Engineer: The target is a YgiT-type zinc finger protein from Paenibacillus: MSVKACVMCGSTNLKKVDIDYPLESDSVKSLKIPATKCCHCGEEYINGREVKVIEQIVKTLNEQAVGA

The starting nanobody, numbered sequentially along its chain, is: QVQLQESGGGLVQAGGSLRLSCAASGRTSSIYLMGWFRQAPGKEREFVATIGWNGGGTYYTDSVKGRFTISRDNAKNTVYLQMNSLKPDDTAVYYCAAASFRVEWYGDEDAYSYWGQGTQVTVSS

Here is the predicted structure of the unmutated complex.
């Protein structure tokens, strides 16, 4: 099922972009993540696959900090 | 860092109503969406409803539109699911879930990082 409308404003004017997602890590400051941008309101959205990628990277960085 | 606790499940006759509650605690300022999924025996967990935590709207799966209403009480960090006109097909474990990301699809359970333990809803015919 594709995203058909902006979850904030309802516009169907959407495009694919890459965003820099900031991290709370001293070693990795941000990730380049594919996202969907609403051209009407400017909000940027990621999907669950990208959420899982971010969570795994953050988990790995936290394990390195604690384990060291 | 966010804990969710569901309540309000139970046994109800078809046509009846129940109200589920989900209380959030911990770092609740990080929540973007909060909502409900459900899992019937032998089926995959499915999206039911979600609401924006600090703005945004409400969203429902098609099979519950007009029967279920999601709402929030921000002073209590609690989300409610009012379930009316219940059908046996609504029988499931209902899970509260919260997402901390701006997500493309409200029904994508992989986007929800925090989950409650679930509450059983049983609708008898």

Analyst: All structures and binding effects here are computed predictions, not laboratory measurements.

Engineer: After E104I+S113P, does binding to the target go down?

Analyst: Yes, predicted binding drops. In CDR3, the binder's Glu104 forms a salt bridge with target Lys16 and a hydrogen bond with Thr36, while binder Ser113 hydrogen-bonds to target Glu55. Neither new side chain can make those bonds, which may be why the variant has no reliable placement. The starting design remains the baseline.

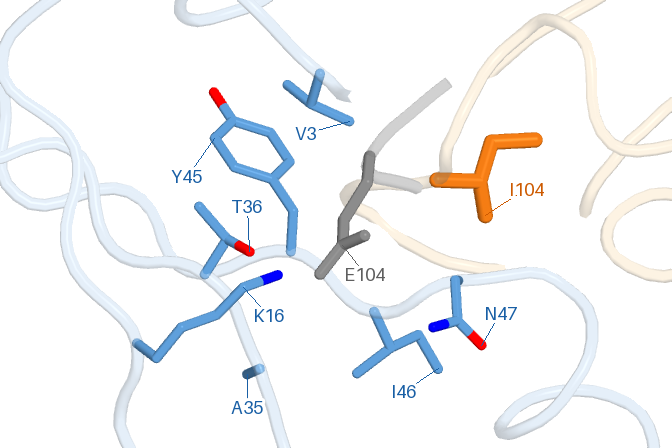
E104I is overlaid on the earlier pose, with the old side chain gray, the new one orange and target residues, including Lys16, Thr36 and Tyr45, blue. Here and below, any dashes link polar atoms that lie close in one sampled model; the description keeps to bonds found in a majority of the models.

Engineer: Does Y32W+D108F+D110Y+A111E damage the interface?

Analyst: Yes, binding likely suffers. Binder Asp108 hydrogen-bonds to the backbone of target Gly48, and Asp110 rests against Gly48 and Lys52. Tyr32 in CDR1 and Ala111 only graze the target. Larger side chains might crowd the start of the target's helix, but the variant's position is too uncertain to tell.

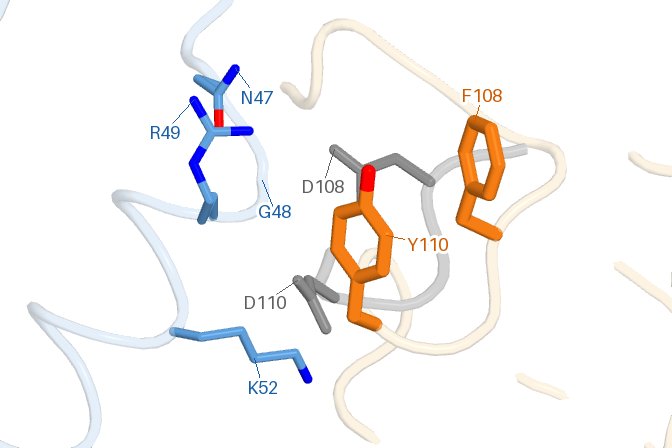
D110Y and D108F are shown with target Asn47, Gly48, Arg49 and Lys52.

Engineer: True or false: F101I+R102M would boost affinity.

Analyst: False; predicted affinity goes down, and no dependable complex emerges. Binder Phe101 sits against a hydrophobic patch of target Tyr21, Ile46, Val51 and Ile54, while its neighbor Arg102 forms a salt bridge with target Glu43. The variant gives up both the ring and the charge, so either could matter.

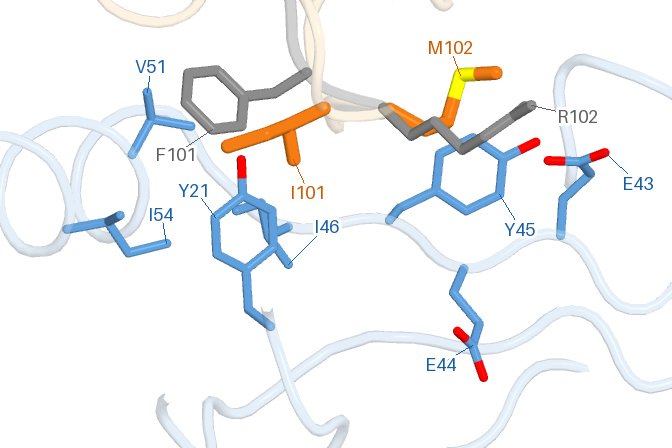
R102M and F101I appear beside target Tyr21, Glu43, Tyr45, Ile46, Val51 and Ile54.

Engineer: What does R102L+Y106A do to affinity?

Analyst: Predicted affinity stays about level, so the baseline stands. Binder Leu102 loses the salt bridge but lies against target Glu43 and Tyr45, keeping the backbone hydrogen bond to Ile46. Ala106 gives up the tyrosine's contact with target Val7, and binder Glu104 slips off Asn47. Neither the salt bridge nor that tyrosine appears essential.

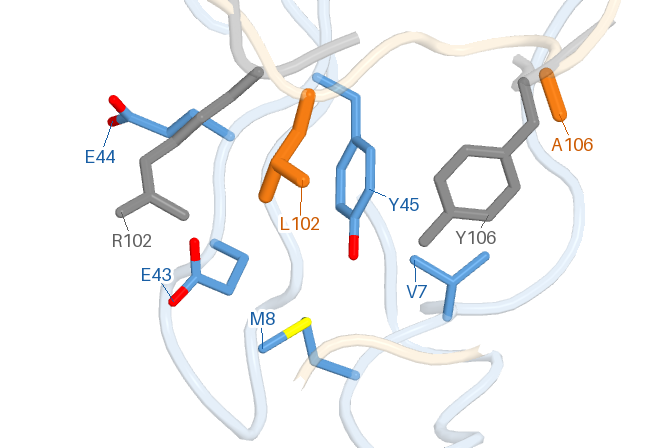
R102L and Y106A are drawn with target Val7, Met8, Glu43 and Tyr45.

Engineer: Say whether G52L+E104D hurts or helps binding.

Analyst: It helps in the prediction, and this variant becomes the baseline. In CDR2, Leu52 just brushes target Val7 and Met8, where glycine made no lasting contact. The binder's shorter Asp104 loses Val3, Lys16 and Thr36 but keeps Tyr45, Asn47 and the backbone bond to Ile46. The Lys16 salt bridge is evidently dispensable, though the contacts do not clearly explain the gain.

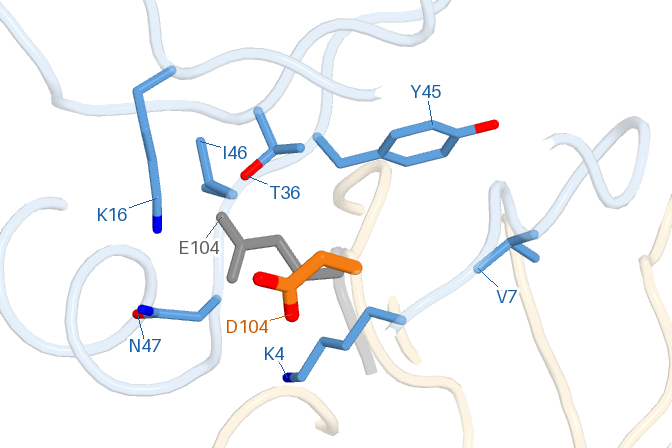
E104D is shown among target Lys4, Lys16, Thr36, Tyr45, Ile46 and Asn47.

Engineer: Is D104G+D110N+A111V+S113G likely to make the binder stickier?

Analyst: No, likely far less sticky, with no trustworthy binding arrangement. The CDR3 glycines remove the side chains that meet target Tyr45 and Glu55, and may loosen the loop. The binder also loses a charge beside target Lys52 and gains bulk near Gly48 and Val51. No single substitution can be blamed.

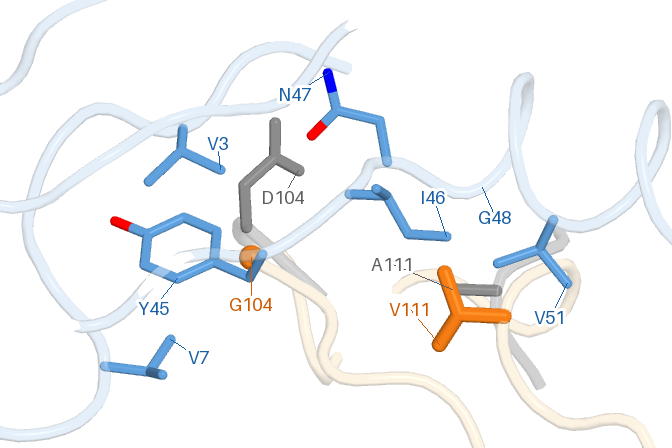
D104G and A111V appear with target Tyr45, Ile46, Asn47, Gly48 and Val51.

Engineer: With V103Y+S113I, does binding fall?

Analyst: Yes, predicted binding falls sharply, and the binder has no settled position. Its Val103 lightly touches target Val7, Tyr45, Ile46 and Val51, in a space that may be too tight for tyrosine. Ile113 also lacks the hydroxyl that bonds to target Glu55.

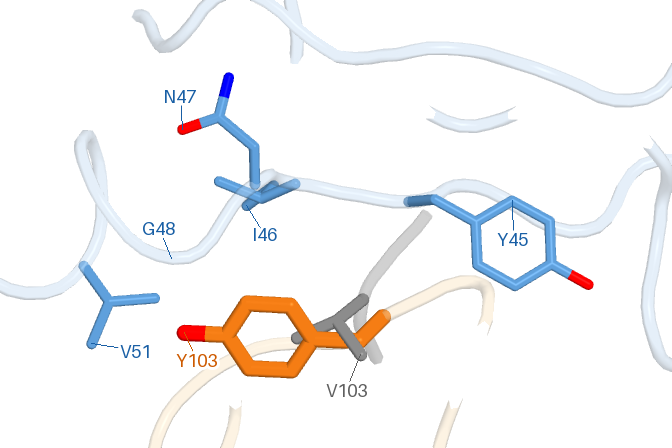
V103Y is drawn beside target Tyr45, Ile46, Gly48 and Val51.

Engineer: Would F101M+R102Y+D104Y+D110H harm the interface?

Analyst: Yes, binding likely suffers badly. Binder Arg102 and Asp104 both pair with the backbone of target Ile46, and tyrosines there might disturb that pairing. The ring also disappears from the hydrophobic patch, and histidine replaces the acid beside target Lys52. Without a credible modelled complex, the cause stays open.

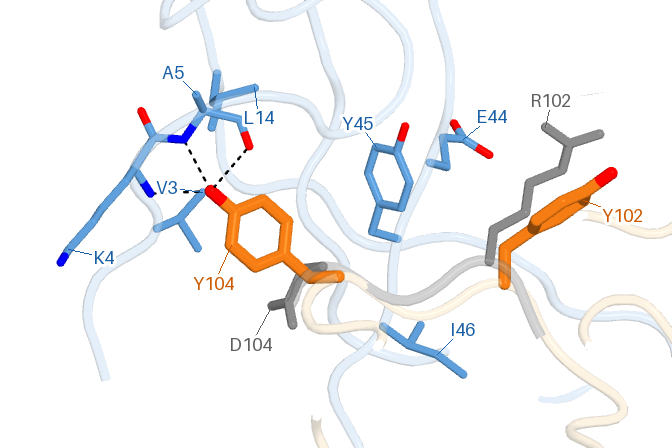
D104Y and R102Y are shown with target Lys4, Glu44, Tyr45 and Ile46.

Engineer: True or false: N54S+G55Q+F101Y+W105D would raise affinity.

Analyst: True, predicted affinity rises greatly, giving a new baseline. Binder Tyr101 keeps the hydrophobic patch and also reaches target Glu55, which suits a ring with a polar tip. Asp105 contacts target Asn47 and hydrogen-bonds to the Gly48 backbone, where tryptophan had no stable contact. In CDR2, Gln55 reaches target Met8, while position 54 still makes no steady contact.

Elsewhere in the binder, Leu52 settles onto Val7 and Val103 onto Ile46, while Asp108 loses its Gly48 bond and Asp104 packs less extensively. The credit belongs to the combination.

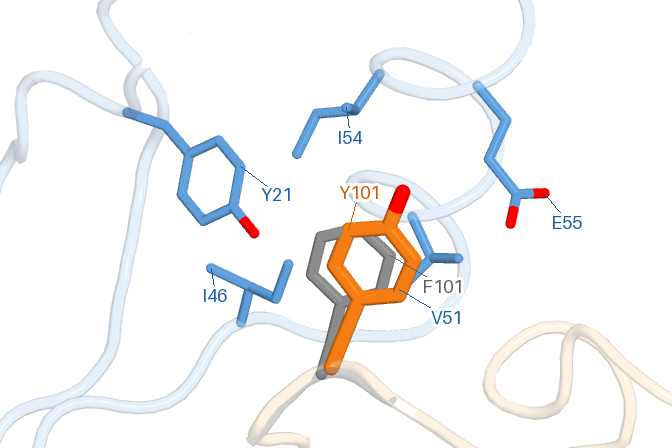
F101Y appears against target Tyr21, Ile46, Val51, Ile54 and Glu55.

Engineer: How does L52P+R102Y affect affinity?

Analyst: It reduces predicted affinity severely, leaving no convincing placement. Proline replaces the binder leucine covering target Val7 and Met8 and could distort CDR2. Tyr102 cannot form the salt bridge to target Glu43, but leucine was tolerated there, so shape or the proline seems a likelier cause than lost charge.

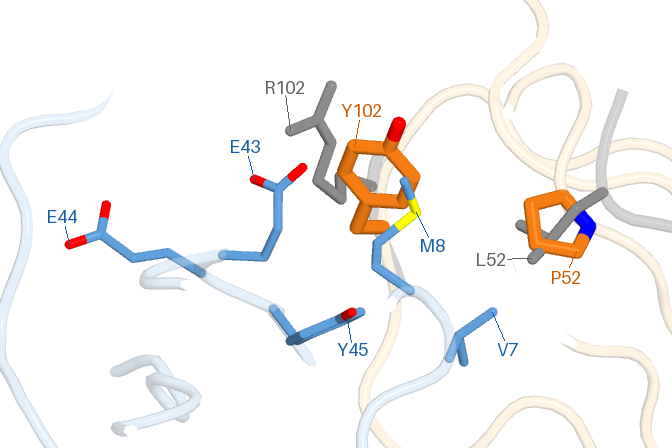
R102Y and L52P are drawn with target Val7, Met8, Glu43 and Tyr45.

Engineer: Does S100T+D110K hurt or help?

Analyst: It helps predicted binding, and both substitutions join the baseline. Binder Thr100, like the serine, has no consistent target contact, and Lys110 rests on target Gly48 and Lys52 just as aspartate did. These contacts do not explain the improvement, and simple charge pairing would have favored the acid.

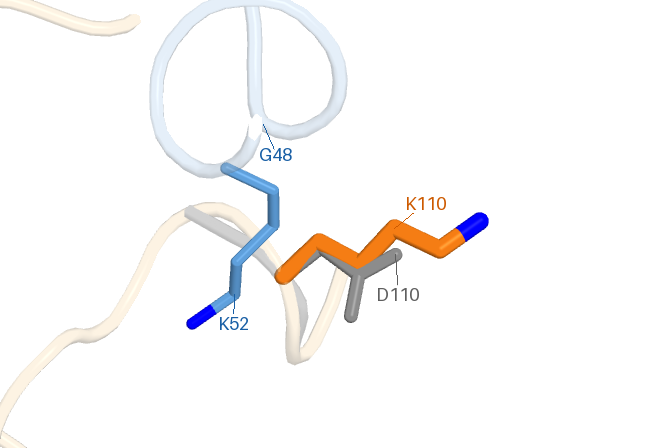
D110K is shown beside target Gly48 and Lys52.

Engineer: Is Q55W+K110Y likely to give a stickier binder?

Analyst: No, likely less sticky. In the current baseline, binder Gln55 hydrogen-bonds to the backbone of target Met8, whereas tryptophan only leans on that residue. Tyr110 keeps the contacts with target Gly48 and Lys52, but the baseline's salt bridge between binder Asp104 and target Lys4 disappears. The extra aromatic surface apparently cannot repay the lost polar bonds.

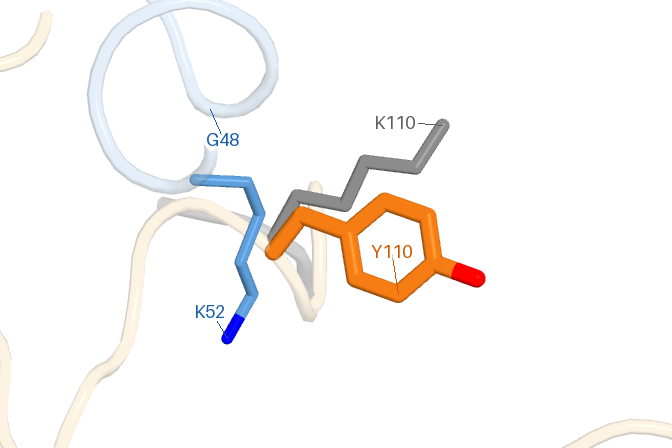
K110Y appears next to target Gly48 and Lys52.

Engineer: After L52M+D105T, does binding weaken?

Analyst: Yes, predicted binding weakens greatly. Binder Met52 keeps target Val7 but loses Met8, and Thr105 only skims Ser2, Asn47 and Gly48, without the hydrogen bond. In CDR2, Gln55 and Tyr59 also lose their bonds to the target backbone at Met8 and Val7. Binder Asp104 picks up Val3 and Asn47, but that seems little compensation.

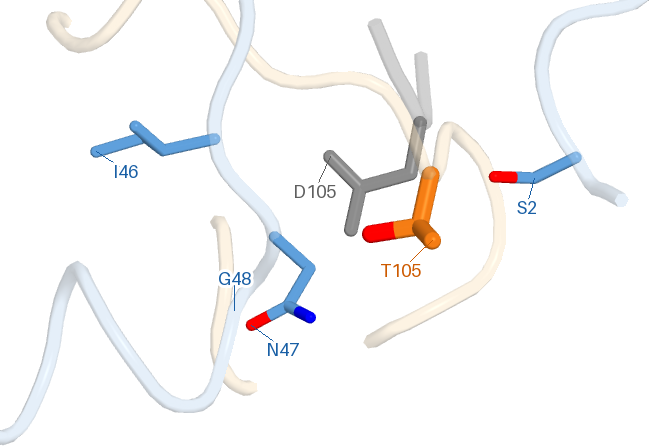
D105T is drawn with target Ser2, Ile46, Asn47 and Gly48.

Engineer: Does Y59L+D105S compromise the interface?

Analyst: Yes, binding likely suffers heavily. Binder Ser105 preserves the contacts with target Asn47 and Gly48, so suspicion falls on Leu59. It touches target Met1 instead of Val7 and lacks the tyrosine's hydrogen-bonding hydroxyl. The binder's Gln55 bond to Met8 and Asp104 salt bridge to Lys4 also vanish, although Asp104 gains a bond to Thr36 and Tyr106 meets Val7.

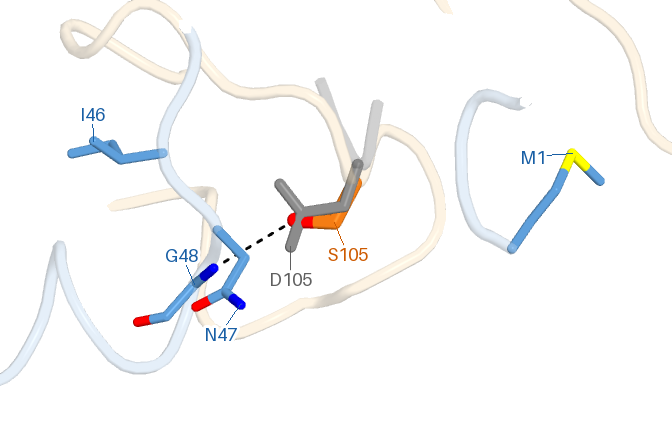
D105S is shown with target Met1, Ile46, Asn47 and Gly48.

Engineer: True or false: L52I+Y101L would improve affinity.

Analyst: False; predicted affinity drops steeply. Binder Leu101 retains target Tyr21, Ile46 and Val51 but falls short of Ile54 and Glu55. Ile52 hardly reaches target Val7, and binder Gln55 and Tyr59 lose their backbone bonds, despite new contacts from Asp104 to Asn47 and Asp105 to Met1. Both replacements are hydrophobic, which suggests that shape and reach matter too.

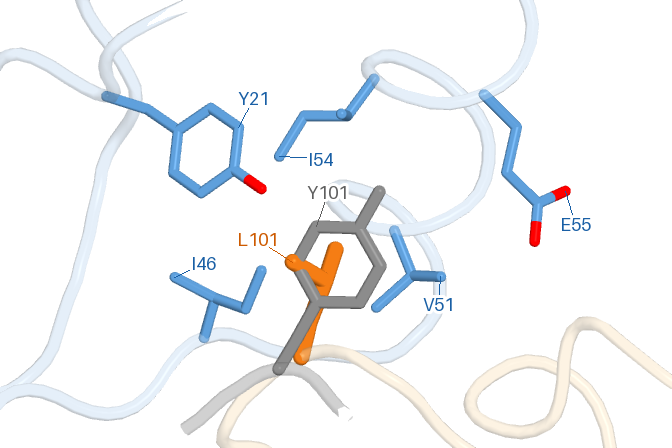
Y101L appears against target Tyr21, Ile46, Val51, Ile54 and Glu55.

Engineer: What happens to affinity with L52H+A111G?

Analyst: It is predicted to fall a long way. The binder's more polar His52 touches target Met8 but loses Val7, while Gly111, like alanine, only grazes the helix. Binder Gln55 loses its Met8 bond and Val103 comes off Ile46. Leucine may fit this nonpolar spot better, though the glycine could also unsettle CDR3.

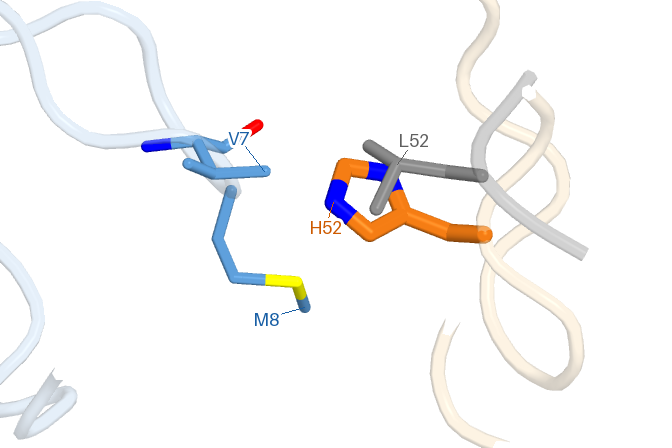
L52H is drawn beside target Val7 and Met8.

Engineer: Say whether V103N+K110E helps or hurts.

Analyst: It hurts predicted binding greatly, and the complex becomes uncertain. Binder Asn103 puts a polar amide where valine meets target Ile46, a plausible penalty. Glu110 reverses the charge beside target Gly48 and Lys52, but earlier baselines tolerated aspartate there, so negative charge alone is an unlikely explanation.

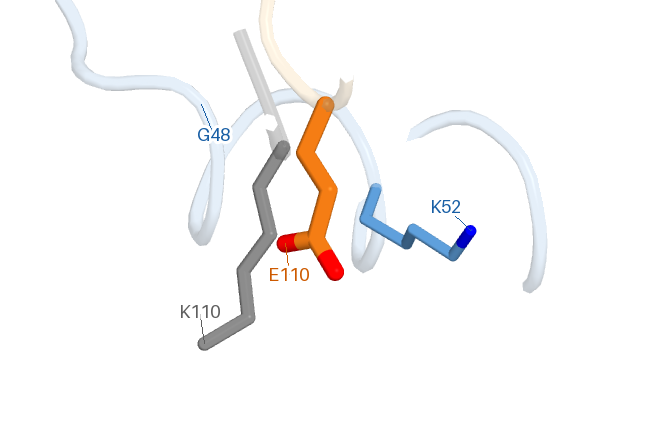
K110E is shown with target Gly48 and Lys52.

Engineer: Which design comes out best overall?

Analyst: The one carrying G52L+N54S+G55Q+S100T+F101Y+E104D+W105D+D110K. It has a confidently modelled interface and is predicted to bind far better than the start: QVQLQESGGGLVQAGGSLRLSCAASGRTSSIYLMGWFRQAPGKEREFVATILWSQGGTYYTDSVKGRFTISRDNAKNTVYLQMNSLKPDDTAVYYCAAATYRVDDYGDEKAYSYWGQGTQVTVSS

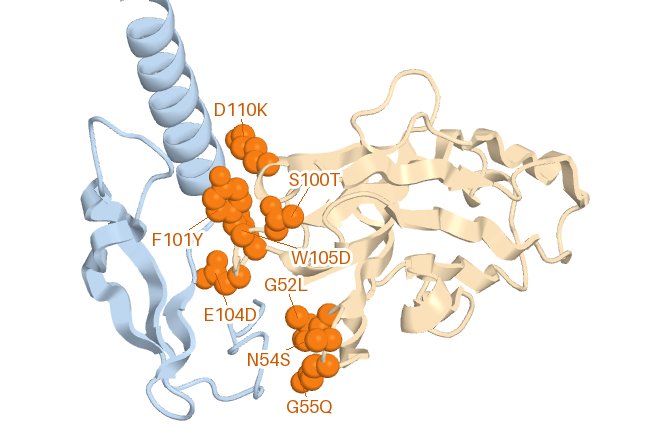
The whole final complex shows the target in pale blue, the binder in pale orange and the side chains changed from the start as orange spheres.

Engineer: What does this target want from a binder?

Analyst: The predictions favor a CDR3 whose backbone pairs with target Ile46 through binder positions 102 and 104. Around that pairing, they favor an aromatic residue at 101, preferably tyrosine, spanning target Tyr21, Ile46, Val51, Ile54 and Glu55, and a compact hydrophobe at 103. Aspartate at 104 can reach target Lys4, and a short polar side chain at 105 can bond to the Gly48 backbone. Serine at 113 suits target Glu55. Lysine is favored at 110 for unclear reasons, while 102 accepts arginine or leucine.

In CDR2, they favor leucine at 52 over target Val7 and Met8, with Gln55 and Tyr59 hydrogen-bonding to that loop's backbone.

They disfavor replacing Leu52, removing the ring at 101, putting tyrosine at 102 through 104, and sacrificing the hydrogen bonds from 55, 59, 105 or 113. Every variant combines substitutions, so each preference for a single position remains an inference.